Scientist: How does a small helical protein grip a site where hydrophobic strand residues lie among loops carrying acids, tyrosines and a histidine? The target is the cyclin-dependent kinases regulatory subunit from a fungus of uncertain classification.

Target sequence: MHAFILLLEIFGGKVDPGTMSHVPITQRKQLQNDILEYRDSIVYSDKYTDDYFEYRHVILPKPLAKYVLTDRLMTDEEWRGIGIQQSLGWEHYMIHAPEPHVIMFRREKNYTEKYLMMRKGKQTINVQ

Starting binder: MSAAERLRALVLFFSLLPRARQAARRGDRKRALELAKQALRKAAEHFGGNAEYYYDRVRYMAEEAGFPEEDREEIEREIEELRQQ

Co-folded model of the target and the binder:
Amino acid sequence: MHAFILLLEIFGGKVDPGTMSHVPITQRKQLQNDILEYRDSIVYSDKYTDDYFEYRHVILPKPLAKYVLTDRLMTDEEWRGIGIQQSLGWEHYMIHAPEPHVIMFRREKNYTEKYLMMRKGKQTINVQ
Amino acid sequence: MSAAERLRALVLFFSLLPRARQAARRGDRKRALELAKQALRKAAEHFGGNAEYYYDRVRYMAEEAGFPEEDREEIEREIEELRQQ
């Protein structure tokens, strides 16, 4: 097993900060400060599965919840940009209307295995 | 209820829906209905005044998964019983 894939884990080597492009320029400094103060207050659920997906949900603390998009799903970069930290492949797949600060994620069950295949995949497998 | 307890309740409820859908797709009609009714009971137990939203989630799952009309009627009977508790 090449250790390179472990270093690509968001938590293993480099935090992907995402983007704040969906946040007005005047609020981006405040968001940076709110992430520093409140990211450890984000609560991450255990996973559950069906035949094809694993699921995980997240509750944002109120200071971060105000940055949630309520009229469309967030992109990977957008939910990372409000402080959520989790590995690759999770997608915001459903808006939980009663409590929009609950962010609902799913990922293909074999994502890590497919990512290993695809890490060389923008071409044939490189030995890395 | 703490955020962690709240999230655990949501996982308990939402994990039942794909299991019920899966049972229905396999033709295990009795198991599918049992899981749907478990989801209704979790919603009533954990979500209080918001329980109706979660009942709608079960209804939607049952319709999309092709539950027979008899079983969808049983879902409605269970909801009404839960409203009386």

Colleague: It must cover the nonpolar patches while giving nearby polar groups suitable partners, here using its first and third helices. Every structure and outcome we discuss is computed, not measured. Each step is compared with the template, the best design so far.

Scientist: Take Q22M. The binder's Gln22 rests against the target's Asp51 and hydrogen-bonds to it.

Colleague: Computed binding is essentially unchanged, so the template stays. Met22 touches the target's Asp50 and Asp51 without the hydrogen bond, while binder Pro18 reaches target Tyr48. The added packing may offset the lost bond.

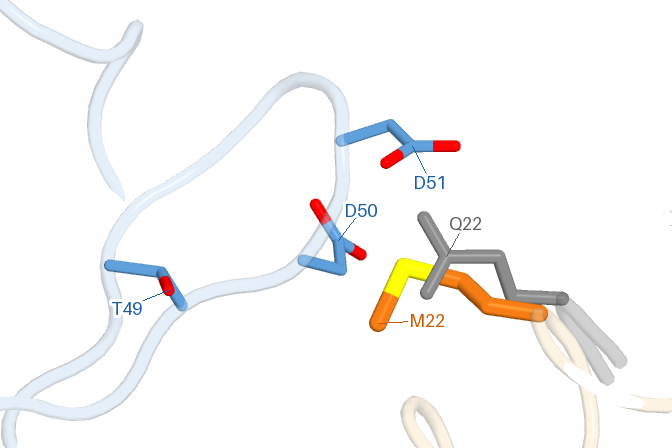
Q22M beside target Thr49, Asp50 and Asp51, with the old side chain gray, the new one orange and target residues blue. Here and below, any dashes link polar atoms that lie close in one sampled model; the text counts only contacts that most of the models share.

Scientist: What about R6K? Binder Arg6 lies against target Ile59 and forms a salt bridge with Glu99.

Colleague: It ranks far lower. Lys6 keeps both interactions, and only binder Arg57's contact with target Met94 disappears, so the contacts hardly explain the drop. Arginine's broad guanidinium may suit the site better than a compact amine.

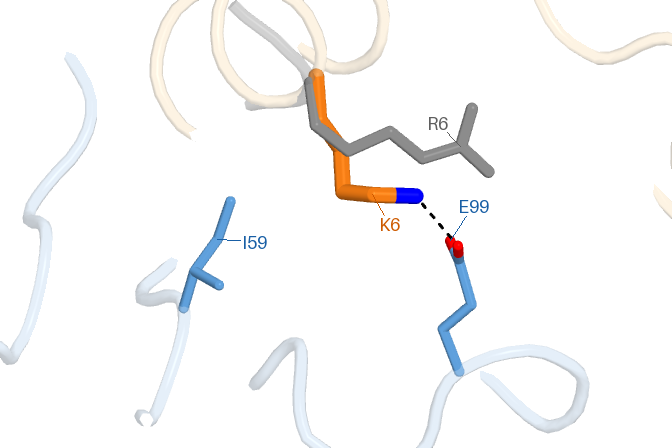
R6K with target Ile59 and Glu99.

Scientist: In the third helix, Tyr53 sits against the target's His96 and Pro98. What does Y53W do?

Colleague: Predicted affinity is higher, and this becomes the template. Trp53 keeps both partners and adds target Ala97. Binder Tyr54 now reaches Pro98 too, although Arg57 leaves Met94. The larger indole probably covers this loop more fully.

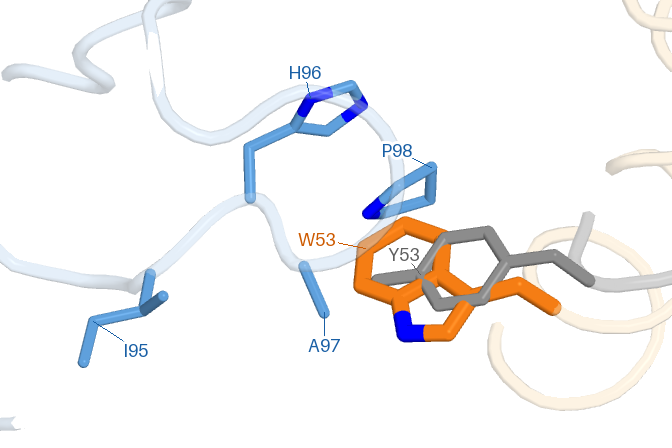
Y53W with target Ile95, His96, Ala97 and Pro98.

Scientist: And A3F? In this template, Ala3 touches target Val43 and Ile59.

Colleague: Computed binding goes down, so alanine stays. Phe3 retains those neighbours and reaches target Pro61, but binder Leu10 loses target His96. Bulk near the helix's end may shift how the rest sits.

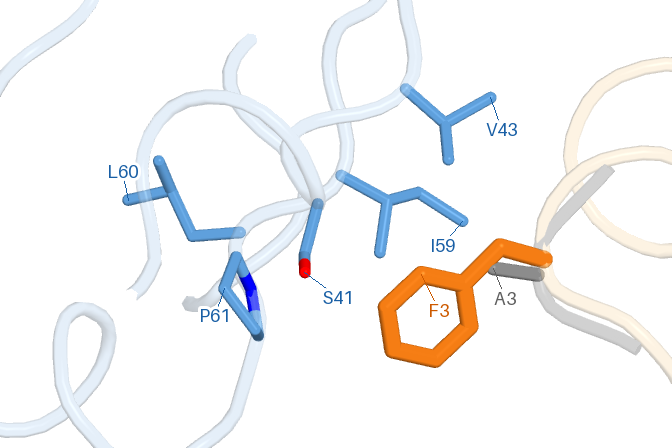
A3F with target Ser41, Val43, Ile59, Leu60 and Pro61.

Scientist: Binder Leu7 nestles among target Val43, Tyr44, Ser45, His57, Val58 and Ile59. How does L7F fare?

Colleague: It ranks much lower. Phe7 misses His57 and Val58, the binder's Ala3 and Arg6 come off Ile59, and its Leu10 comes off His96. The rigid ring likely fits poorly where leucine tucks in, propping the helix away.

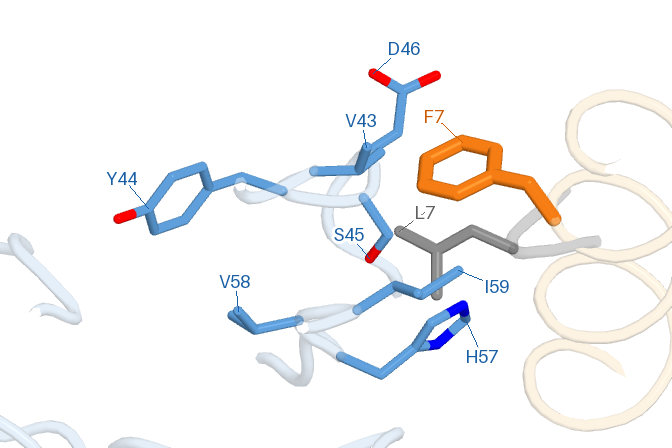
L7F with target Val43, Tyr44, Ser45, Asp46, His57, Val58 and Ile59.

Scientist: P18H replaces a binder proline that leans on target Asp50. What happens?

Colleague: It is predicted to diminish binding. His18 keeps Asp50, touches target Tyr55 and hydrogen-bonds to target Tyr93. Binder Arg21 also gains a salt bridge to Asp50 and a hydrogen bond to Tyr55. These gains don't account for the result; perhaps proline shapes the helix usefully, or the polar groups cost too much to take out of water.

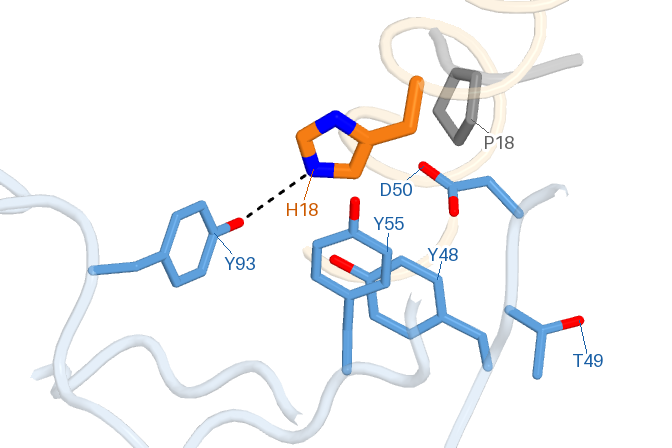
P18H with target Tyr48, Thr49, Asp50, Tyr55 and Tyr93.

Scientist: Binder Phe14 meets target Met94, His96 and Met104. What does F14I give?

Colleague: Predicted affinity is far lower, and no reliable binding arrangement emerges, so there are no new contacts to interpret. Isoleucine is still hydrophobic, but its branching next to the backbone may be awkward here.

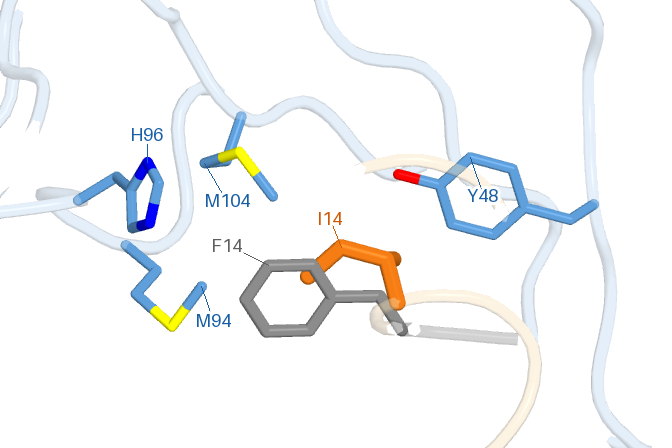
F14I with target Tyr48, Met94, His96 and Met104.

Scientist: And F14V, replacing that same ring against the methionines and histidine?

Colleague: Computed binding again goes down sharply. Val14 touches only target Tyr48, and the binder's Arg6, Leu7 and Leu10 lose the target's Ile59, Tyr44 and Val102, respectively. Valine shares isoleucine's beta branch, which may disturb the helix's seating.

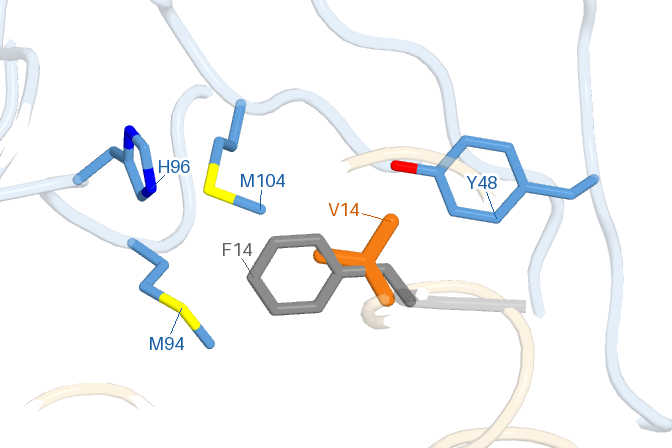
F14V with target Tyr48, Met94, His96 and Met104.

Scientist: F14A trims that ring to a methyl group. How does it compare?

Colleague: It ranks about level with the template, which keeps Phe14. Ala14 also touches only Tyr48, and some first-helix contacts go, but binder Leu10 gains target His57, while binder Trp53 and Arg57 reach Met94. Small, helix-friendly alanine apparently lets other residues compensate, so losing the ring cannot alone explain the branched variants.

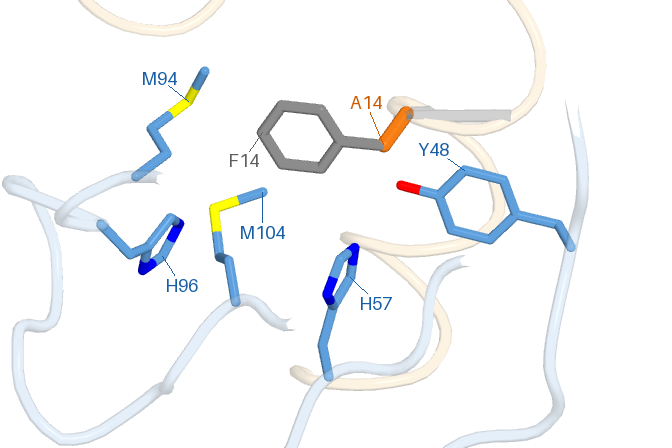
F14A with target Tyr48, His57, Met94, His96 and Met104.

Scientist: Binder Trp53 spans target His96, Ala97 and Pro98. What about W53T?

Colleague: The design ranks far lower. Thr53 reaches only Pro98, and binder Tyr54 slips off that proline. New hydrogen bonds, from Tyr54 to target Glu99 and from binder Arg57 to His96, seem a poor exchange for broad aromatic cover.

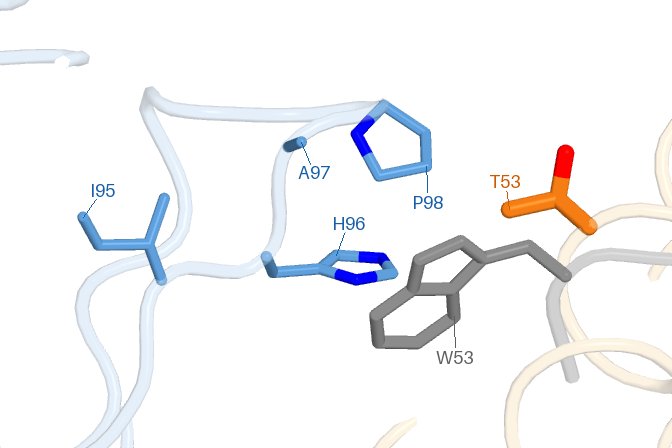
W53T with target Ile95, His96, Ala97 and Pro98.

Scientist: F14Y adds a hydroxyl to the ring facing target Met94, His96 and Met104. What is predicted?

Colleague: Affinity is predicted to be lower. Tyr14 keeps all three and hydrogen-bonds to His96, but binder Leu10 loses that histidine. The hydroxyl may disturb nearby packing or be costly to bury.

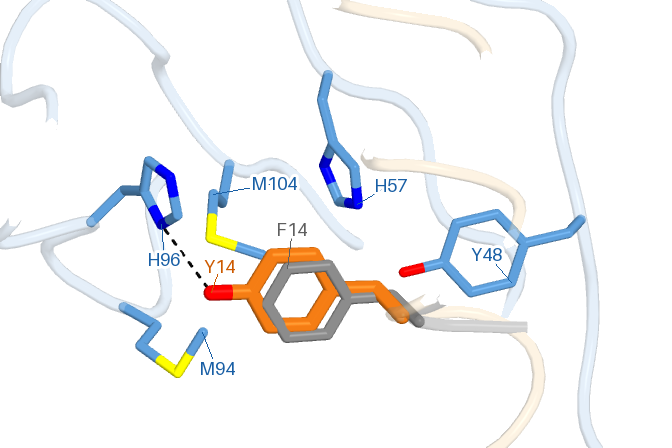
F14Y with target Tyr48, His57, Met94, His96 and Met104.

Scientist: Binder Tyr54 hydrogen-bonds to target His96 and rests on both it and Pro98. How does Y54N do?

Colleague: Computed binding goes down steeply. Asn54 only grazes His96, and binder Phe14 loses that residue too. Asparagine can hydrogen-bond, but it probably lacks the reach and flat surface needed here.

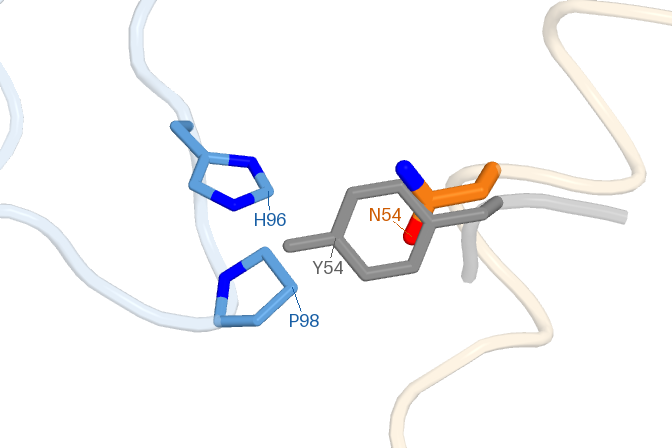
Y54N with target His96 and Pro98.

Scientist: And R25Q, where the binder's arginine just brushes target Tyr52?

Colleague: The ranking hardly moves, so Arg25 stays. Gln25 makes no lasting contact with the target, suggesting that this edge position contributes little in this template.

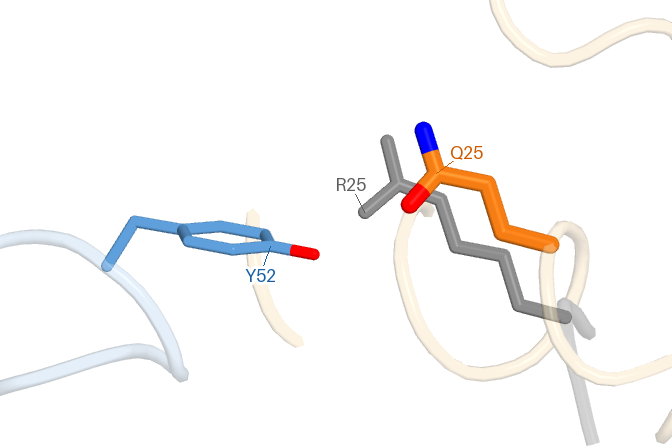
R25Q with target Tyr52.

Scientist: Y54V puts valine in place of the tyrosine on target His96 and Pro98. What follows?

Colleague: It is predicted to diminish binding greatly, and the binder has no dependable placement. Together with the asparagine result, this suggests that a short side chain, polar or not, cannot replace the ring and its hydroxyl.

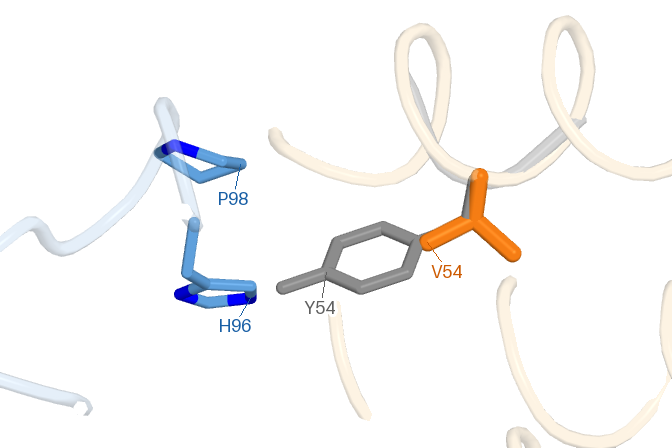
Y54V, overlaid on the template's pose, with target His96 and Pro98.

Scientist: Binder Leu10 contacts target His96 and Val102. What does L10H do?

Colleague: It ranks much lower, with no trustworthy model of the complex. A polar imidazole is probably ill suited to the nonpolar surface of Val102.

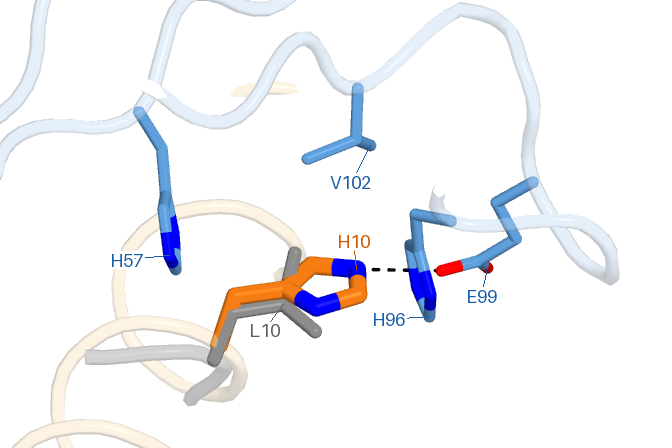
L10H with target His57, His96, Glu99 and Val102.

Scientist: And L10I, against those same two target residues?

Colleague: Computed binding goes up, making this the template. Ile10 keeps His96 and Val102, while binder Leu7 loses target Tyr44 and binder Phe14 loses His96. The contacts don't explain the gain. Isoleucine may simply fit more snugly, and beta branching appears acceptable here, unlike at position 14.

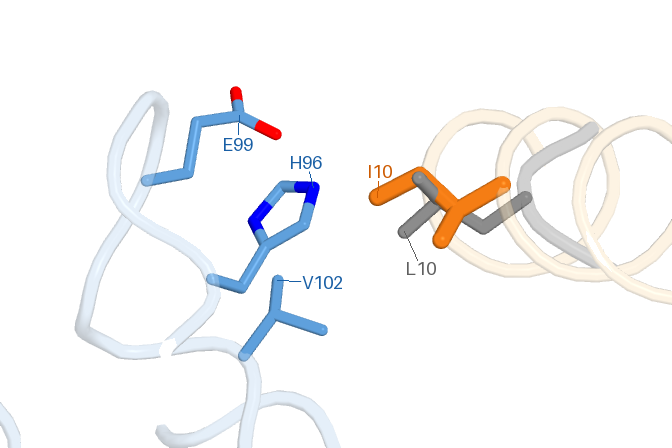
L10I with target His96, Glu99 and Val102.

Scientist: Which design comes out best overall?

Colleague: The one carrying L10I/Y53W. It ranks far higher than the starting binder, and its interface is predicted with confidence.

Final binder: MSAAERLRAIVLFFSLLPRARQAARRGDRKRALELAKQALRKAAEHFGGNAEWYYDRVRYMAEEAGFPEEDREEIEREIEELRQQ

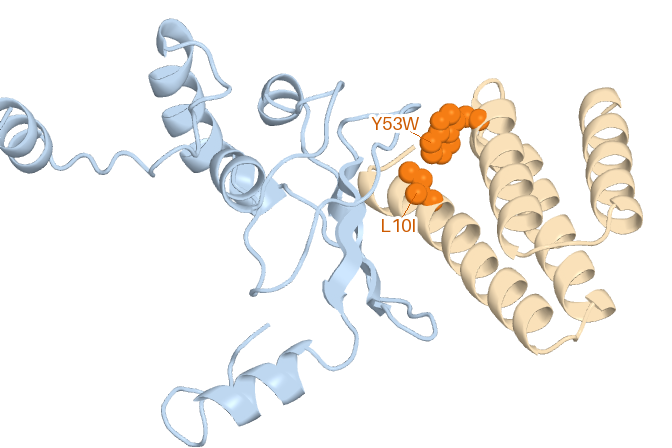
The final complex, with the target pale blue, the binder pale orange and the side chains changed by L10I/Y53W as orange spheres.

Scientist: So what does this target want from a binder?

Colleague: The predictions favor well-fitted aliphatic side chains on the first helix: Leu7 against the target's Val43 and His57 to Ile59, and Ile10 against its His96 and Val102. On the third helix they favor large aromatics over the target's His96 to Pro98 loop, with Trp53 supplying breadth and Tyr54 adding a hydrogen bond. Arginine is preferred to lysine at binder position 6, opposite target Glu99. Position 14 takes phenylalanine against the target's methionines, though alanine does about as well, and positions 22 and 25 tolerate the substitutions tried.

They disfavor phenylalanine at binder positions 3 and 7, histidine at 10 and 18, beta branching or tyrosine at 14, and short side chains at 53 and 54. Extra hydrogen bonds alone do not ensure higher predicted affinity; shape seems to matter more.